# Nanobody swaps against DNA damage-inducible protein I

The target is DNA damage-inducible protein I from Budviciaceae.

Target sequence: MRVEITIDKRNQKQLPSDGLAVVENELQERLSKKYPGTGIRVRFSSATSISVTGGSKDQSAAVNKIVEQMFEESEEWMSN

Starting nanobody, numbered sequentially: QVQLVESGGGLVQPGGSLRLSCAASGSIDSIFASGWYRQAPGEQRESVASMIGRSFTLYADSVKGRFTISRDNAKNTVALQMNSLKPEDTAVYYCHANVYAGGVTEDYWGQGTQVTVSS

Backbone model:
């Protein structure tokens, strides 16, 4: 299974220092127990989006919920 | 199938305000990201404001402090309040959403709404 998050390149200044790595590390932490073999990439692109590939329907649904909750809780991990 | 419909564009004087709205229709399980992009004549499309999930916001430097993105939880809509408008804000504004539905995540774009800031 692979999860890719893209963030629009023009938003770079609004992320914390090394903001792509911050997002990647948080997602890795949240997926590590349930989906330890998941490939994760966070990069800049021309639009902000997520792509989940190589998983079952149930796995894709679970990952989308995890990512939604992760960003709902951004105050807990984005600013530190 | 998901469709995005923009509204609220128009002609306004410098210093004025407009509110754009984008309604998502169709069967939707969740929205990862939504927001507004714009394209002026002779330029590439650029991000204006984005929301990841329901609360995490990103703004272009040129609109920060003047534009506010918000989401209407009851109507599954995203809005852009545009204050202190300038001639350089003139562009076609596109709604964007990255939507999870039916086991897949896909990007959707609206048709665009014209915003013109001119005396």
């Amino acid at each position: 299974m692979r999860v890719e998050i893209t963030i629009d390149k023009r938003n770079q200044k609004q992320l914390p220092s090394d903001g792509l790595a911050v997002v990647e590390n948080e997602l890795q932490e949240r997926l590590s127990k349930k989906y330890p073999g998941t490939g994760i990439r966070v990069r800049f692109s021309s639009a902000t989006s997520i792509s989940v590939t190589g998983g079952s329907k149930d796995q894709s649904a679970a990952v989308n919920k995890i990512v939604e909750q992760m960003f709902e809780e951004s105050e807990e991990w984005m600013s530190n | 199938q998901v469709q995005l419909v923009e509204s609220g564009g128009g002609l306004v004087q410098p210093g004025g305000s407009l509110r754009l709205s984008c309604a998502a229709s169709g069967s939707i399980d969740s929205i990862f990201a939504s927001g507004w992009y714009r394209q002026a004549p002779g330029e590439q499309r650029e991000s204006v404001a984005s929301m990841i999930g329901r609360s995490f916001t990103l703004y272009a430097d040129s609109v920060k402090g003047r534009f506010t993105i918000s989401r209407d939880n009851a109507k599954n809509t995203v809005a852009l309040q545009m204050n202190s408008l300038k001639p350089e804000d003139t562009a076609v504004y596109y709604c964007h959403a990255n939507v999870y539905a039916g086991g897949v995540t896909e990007d959707y774009w609206g048709q665009g709404t014209q915003v013109t800031v001119s005396s």

All structures and effects on binding here are computed predictions, not measurements.

## F32H + I52V

The F32H + I52V mutant is expected to bind less tightly than the starting design, which remains the current lead. In CDR1, Phe32 lies against the target's Thr48, Ser49, Ile50, Val67 and Phe71. Of these, histidine keeps only Ile50, adding a hydrogen bond to Asn64. In CDR2, the shorter Val52 retains the target's Phe71 but loses Thr48. Reduced nonpolar contact is a plausible cause.

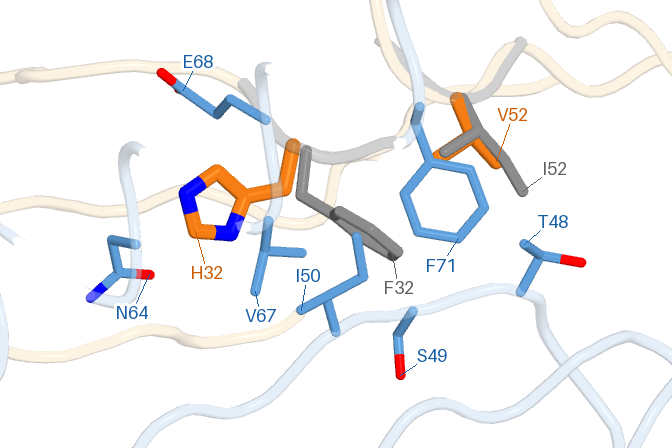
F32H + I52V near the target's Thr48, Ile50, Asn64 and Phe71, with old side chains gray, new ones orange and target residues blue. Only one of the repeated predictions is pictured each time, with dashes for its possible hydrogen bonds; the text follows the consensus of the predictions, so the two can differ.

## Y59R + N98R

The binder bearing Y59R + N98R is predicted to stick far worse than the current lead. Tyr59 in CDR2 hydrogen-bonds through its backbone to the target's Gln14, while Asn98 in CDR3 bonds to the target's Ile50 backbone. The mutant cannot be placed reliably, so no specific contact explains the drop.

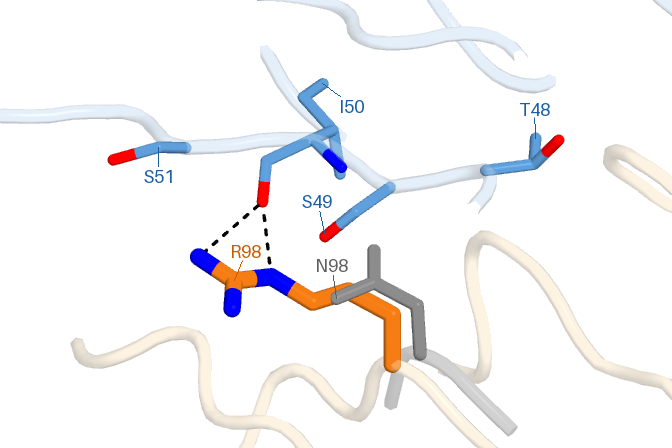
N98R beside target residues Thr48 to Ser51.

## S30D + T105D

Should the binder carry S30D + T105D, its predicted affinity rises, making this the current lead. In CDR3, Asp105 keeps threonine's contact with the target's Ile50 and adds a hydrogen bond to Asn64. In CDR1, Ser30 has no lasting contact, and Asp30 brings a like charge near the target's Glu68. The new bond seems the likelier benefit, though neither swap is tested alone.

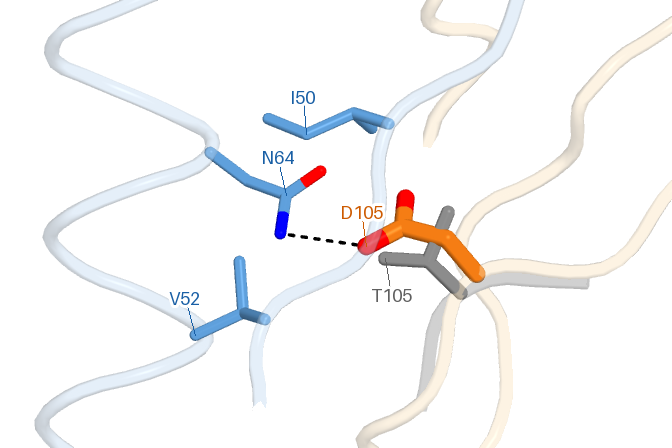
T105D with the target's Ile50, Val52 and Asn64.

## D107G

The D107G mutant is expected to bind less avidly than the current lead. Asp107 in CDR3 only grazes the target's Thr48 and Ser49, and glycine makes no stable contact. The binder's Ser50 also loses its hydrogen bond to the target's Asn11. Glycine may loosen the loop.

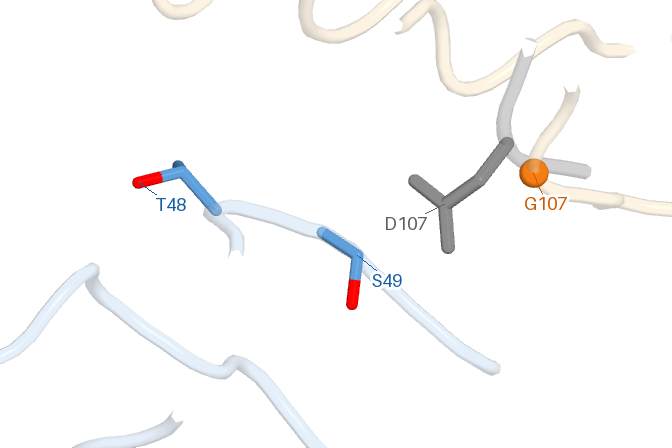
D107G near the target's Thr48 and Ser49.

## L58Y + D105Q

The binder bearing L58Y + D105Q is predicted to hold the target far worse than the current lead. Leu58 in CDR2 rests against the target's Asn11, Gln14 and Leu15. Tyrosine gives up Leu15 and reaches the Arg10 backbone with a hydrogen bond. The longer Gln105 still touches the target's Ile50 but loses the bond to Asn64. Either swap could be responsible.

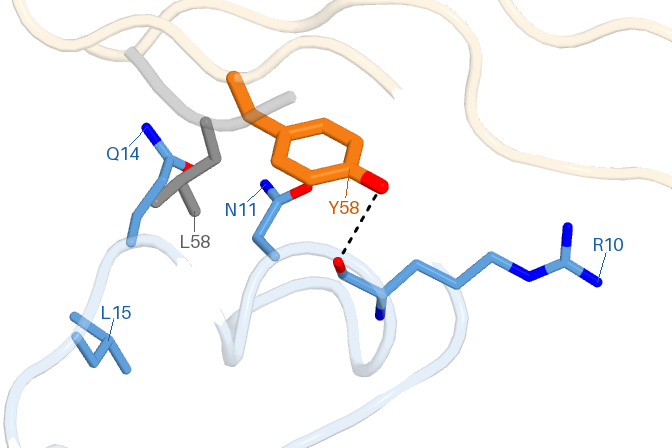
L58Y among the target's Arg10, Asn11, Gln14 and Leu15.

## D30H + L58T

With D30H + L58T, computed affinity falls far below the current lead's. His30 replaces likely repulsion from the target's Glu68 with a hydrogen bond. Thr58 bonds to the target's Asn11 but no longer reaches Leu15. The added bonds look favorable, so losing leucine's nonpolar bulk may be the cost.

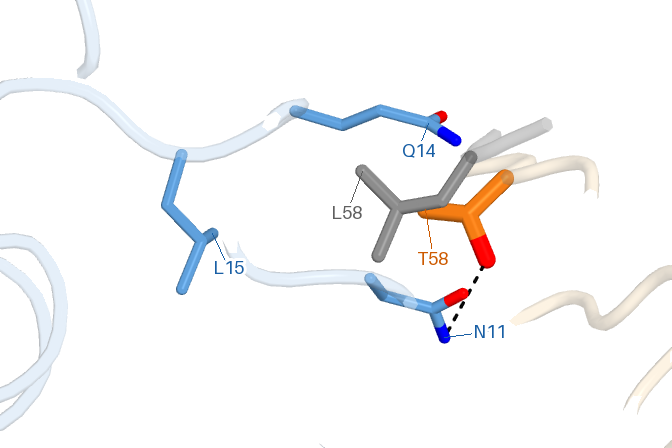
L58T with the target's Asn11, Gln14 and Leu15.

## L58Y

The L58Y mutant is expected to bind far less avidly than the current lead. Tyrosine again trades the target's Leu15 for Arg10 and its backbone. This swap alone suffices for a large drop, so the earlier pairing says little about Gln105. The site seems to suit a compact aliphatic side chain better than a large ring.

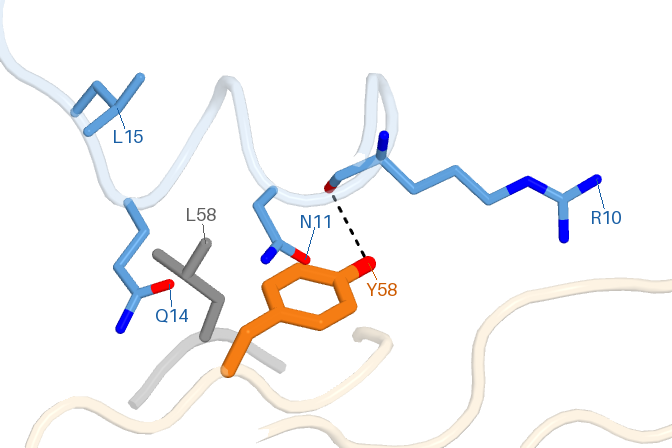
L58Y beside the target's Arg10, Asn11, Gln14 and Leu15.

## F32Y + S50Y

The binder bearing F32Y + S50Y is predicted to stick much worse than the current lead. Phe32 nestles against the target's Ile5, Ser49, Ile50 and Val67, whereas Tyr32 meets only Asn64. In CDR2, Tyr50 exchanges serine's bond to the target's Asn11 for one to the Thr48 backbone. The hydroxyl on Tyr32 may be unwelcome in the greasy patch, though bulk at position 50 could also contribute.

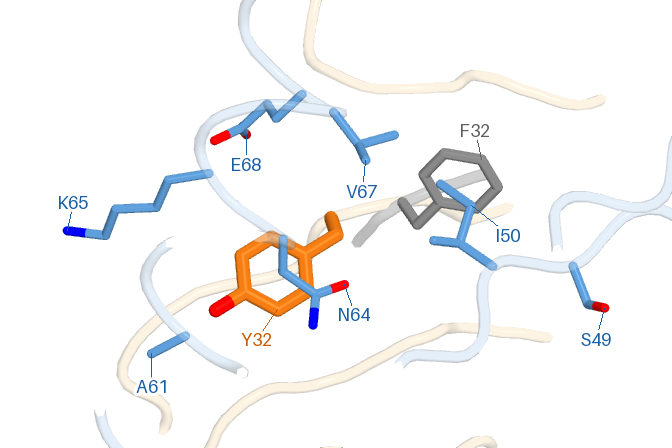
F32Y with the target's Ser49, Ile50, Asn64 and Val67.

## I52T + Y59W

Should the binder carry I52T + Y59W, its modelled affinity falls below the current lead's. Thr52, like valine before it, keeps the target's Phe71 and loses Thr48. Trp59 preserves the backbone bond to the target's Gln14. This suggests that isoleucine's reach matters, without clearing tryptophan.

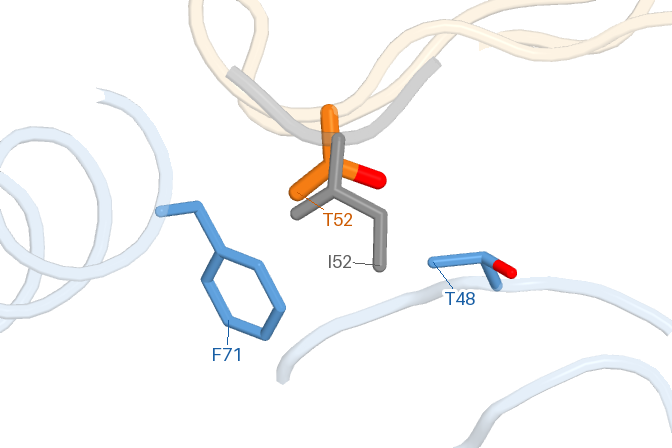
I52T near the target's Thr48 and Phe71.

## Y100L + G102D

The Y100L + G102D mutant is expected to bind more avidly than the current lead, and replaces it. Both CDR3 positions face a target helix. Leu100 stays against the target's Ala61 and Asn64, giving up tyrosine's hydrogen bond to the Ala61 backbone. Where glycine has no lasting partner, Asp102 forms a salt bridge with the target's Lys57. That charge pairing plausibly helps, but the swaps are not separated.

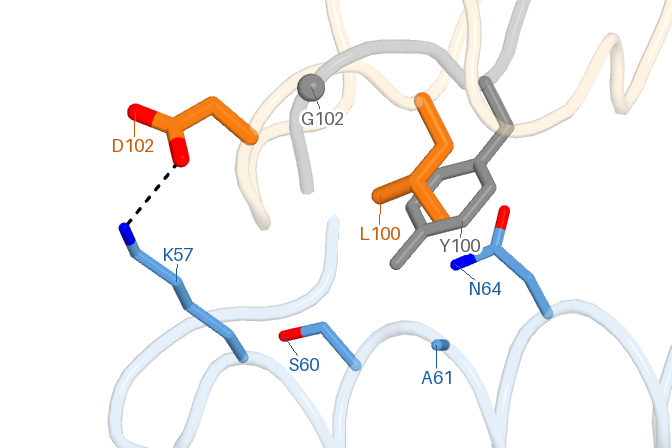
Y100L + G102D along the target's Lys57, Ser60, Ala61 and Asn64.

## S55R + L58T

The binder bearing S55R + L58T is predicted to stick worse than the current lead. In CDR2, Ser55 merely brushes the target's Glu72, while arginine bonds to its backbone. Thr58 retains leucine's contacts with the target's Asn11 and Gln14 and bonds to Asn11, but the binder's Tyr59 loses its bond to Gln14. Again, polar gains may not repay the loss of leucine.

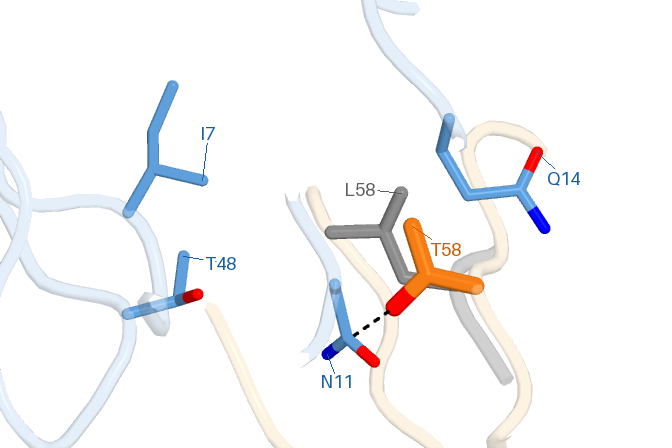
L58T with the target's Ile7, Asn11, Gln14 and Thr48.

## S55D + F56M

With S55D + F56M, expected affinity drops far below the current lead's. Asp55 puts a negative charge beside the target's Glu72. Phe56 in CDR2 covers the target's Phe71, Ser74 and Met78, and methionine loses Ser74 along with the ring-to-ring contact. Both repulsion and poorer packing could contribute.

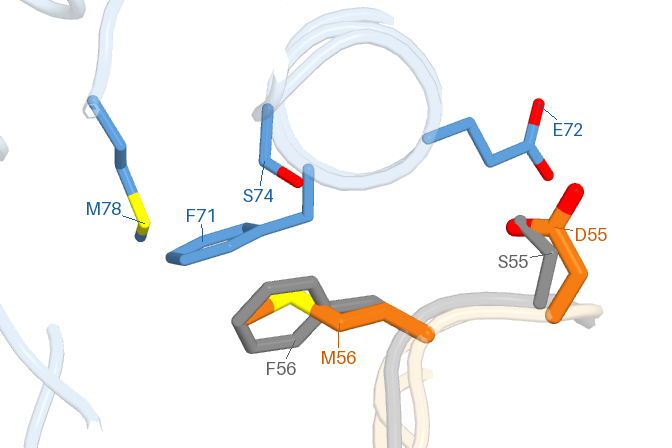
S55D + F56M near the target's Phe71, Glu72, Ser74 and Met78.

## I31N

The I31N mutant is expected to bind less tightly than the current lead. Ile31 in CDR1 has only marginal contact with the target's Glu68, and asparagine has no settled partner. Direct contacts explain little, but the neighboring Phe32 shifts from the target's Glu68 toward Thr48, so isoleucine may help position the loop.

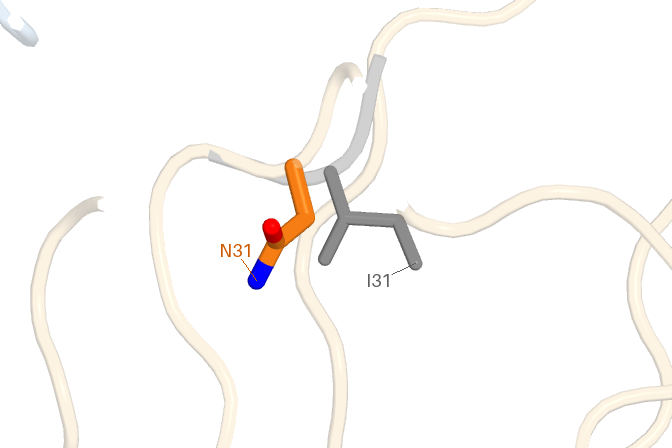
I31N, with no target residue near enough to be drawn.

## D30G + F32H

The binder bearing D30G + F32H is predicted to stick far worse than the current lead. Gly30 removes the like charge near the target's Glu68. His32 hydrogen-bonds to that glutamate but abandons the target's Ser49, Ile50 and Val67. As with the other replacements of Phe32, leaving the nonpolar patch is the likely cost, though glycine may add to it.

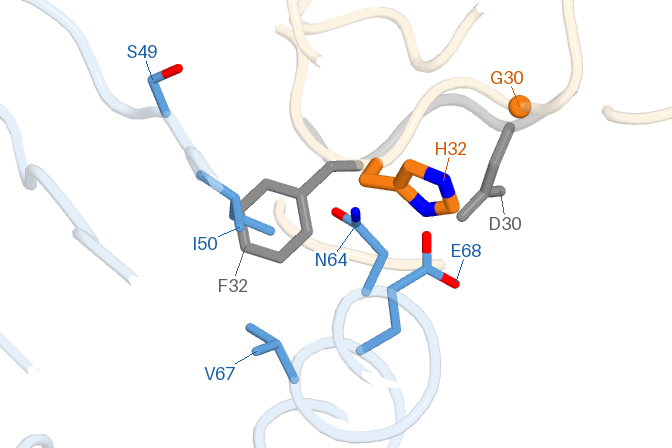
D30G + F32H with the target's Ser49, Ile50, Asn64, Val67 and Glu68.

## D105N

Should the binder carry D105N, its predicted affinity rises, and it becomes the current lead. Asparagine keeps aspartate's contact with the target's Ile50 and its hydrogen bond to Asn64. The binder's Gly103 also gains a backbone bond to the target's Ser60. The site evidently needs no charge, and a neutral amide may be easier to bury beside isoleucine.

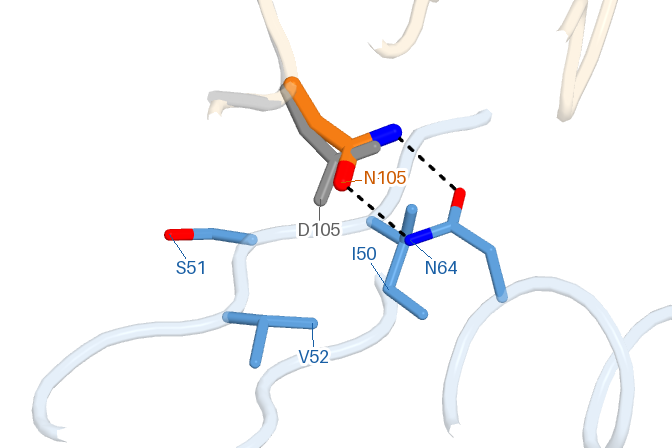
D105N with the target's Ile50, Ser51, Val52 and Asn64.

## D30E + N98H

The D30E + N98H mutant is expected to bind far less avidly than the current lead. Glu30 reaches the target's Lys65 but stays near Glu68. His98 keeps asparagine's bond to the target's Ile50 backbone and adds packing there. However, the binder's Tyr37 and Gly103 lose their bonds to the target's Thr48 and Ser60. The larger side chains may disturb the fit, but the contacts do not single out either.

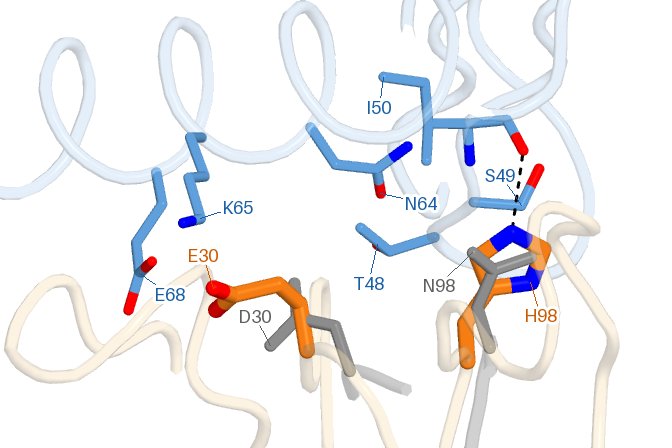
D30E + N98H near the target's Ser49, Ile50, Lys65 and Glu68.

## The final design

The best design carries S30D + Y100L + G102D + T105N. It is predicted to bind far better than the start, with a confidently modelled interface.

Final sequence: QVQLVESGGGLVQPGGSLRLSCAASGSIDDIFASGWYRQAPGEQRESVASMIGRSFTLYADSVKGRFTISRDNAKNTVALQMNSLKPEDTAVYYCHANVLADGVNEDYWGQGTQVTVSS

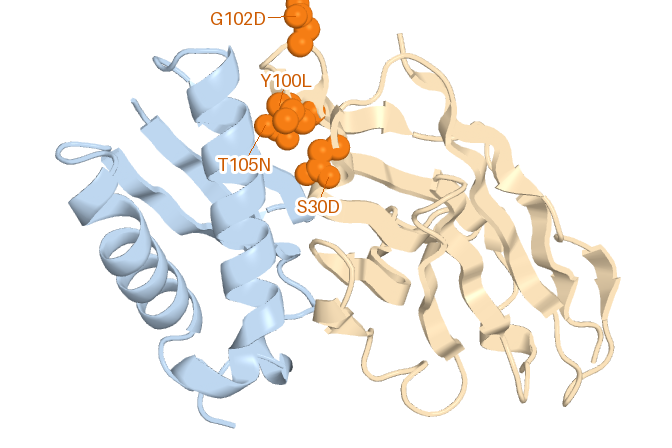
The final complex, with the target pale blue, the binder pale orange and side chains differing from the start as orange spheres.

## What the predictions favor

The predictions favor nonpolar side chains at the binder's core contacts: Phe32 against the target's Ile50 and Val67, Ile52 between Thr48 and Phe71, Phe56 over Phe71 and Met78, and Leu58 beside Asn11 and Gln14. Of these, only position 58 is tested alone.

In CDR3, they favor a short neutral amide at 105 for the target's Asn64, and Leu100 together with an acidic residue at 102 facing the target's Lys57. The binder's Tyr37 and Asn98 bond to the backbone of the target's Thr48 to Ile50 strand and are worth keeping, as are its peripheral Ile31 and Asp107.

The main things to avoid are trading nonpolar packing for extra hydrogen bonds, placing tyrosine at 58 and, more tentatively, enlarging position 98 or putting an acid at 55 beside the target's Glu72.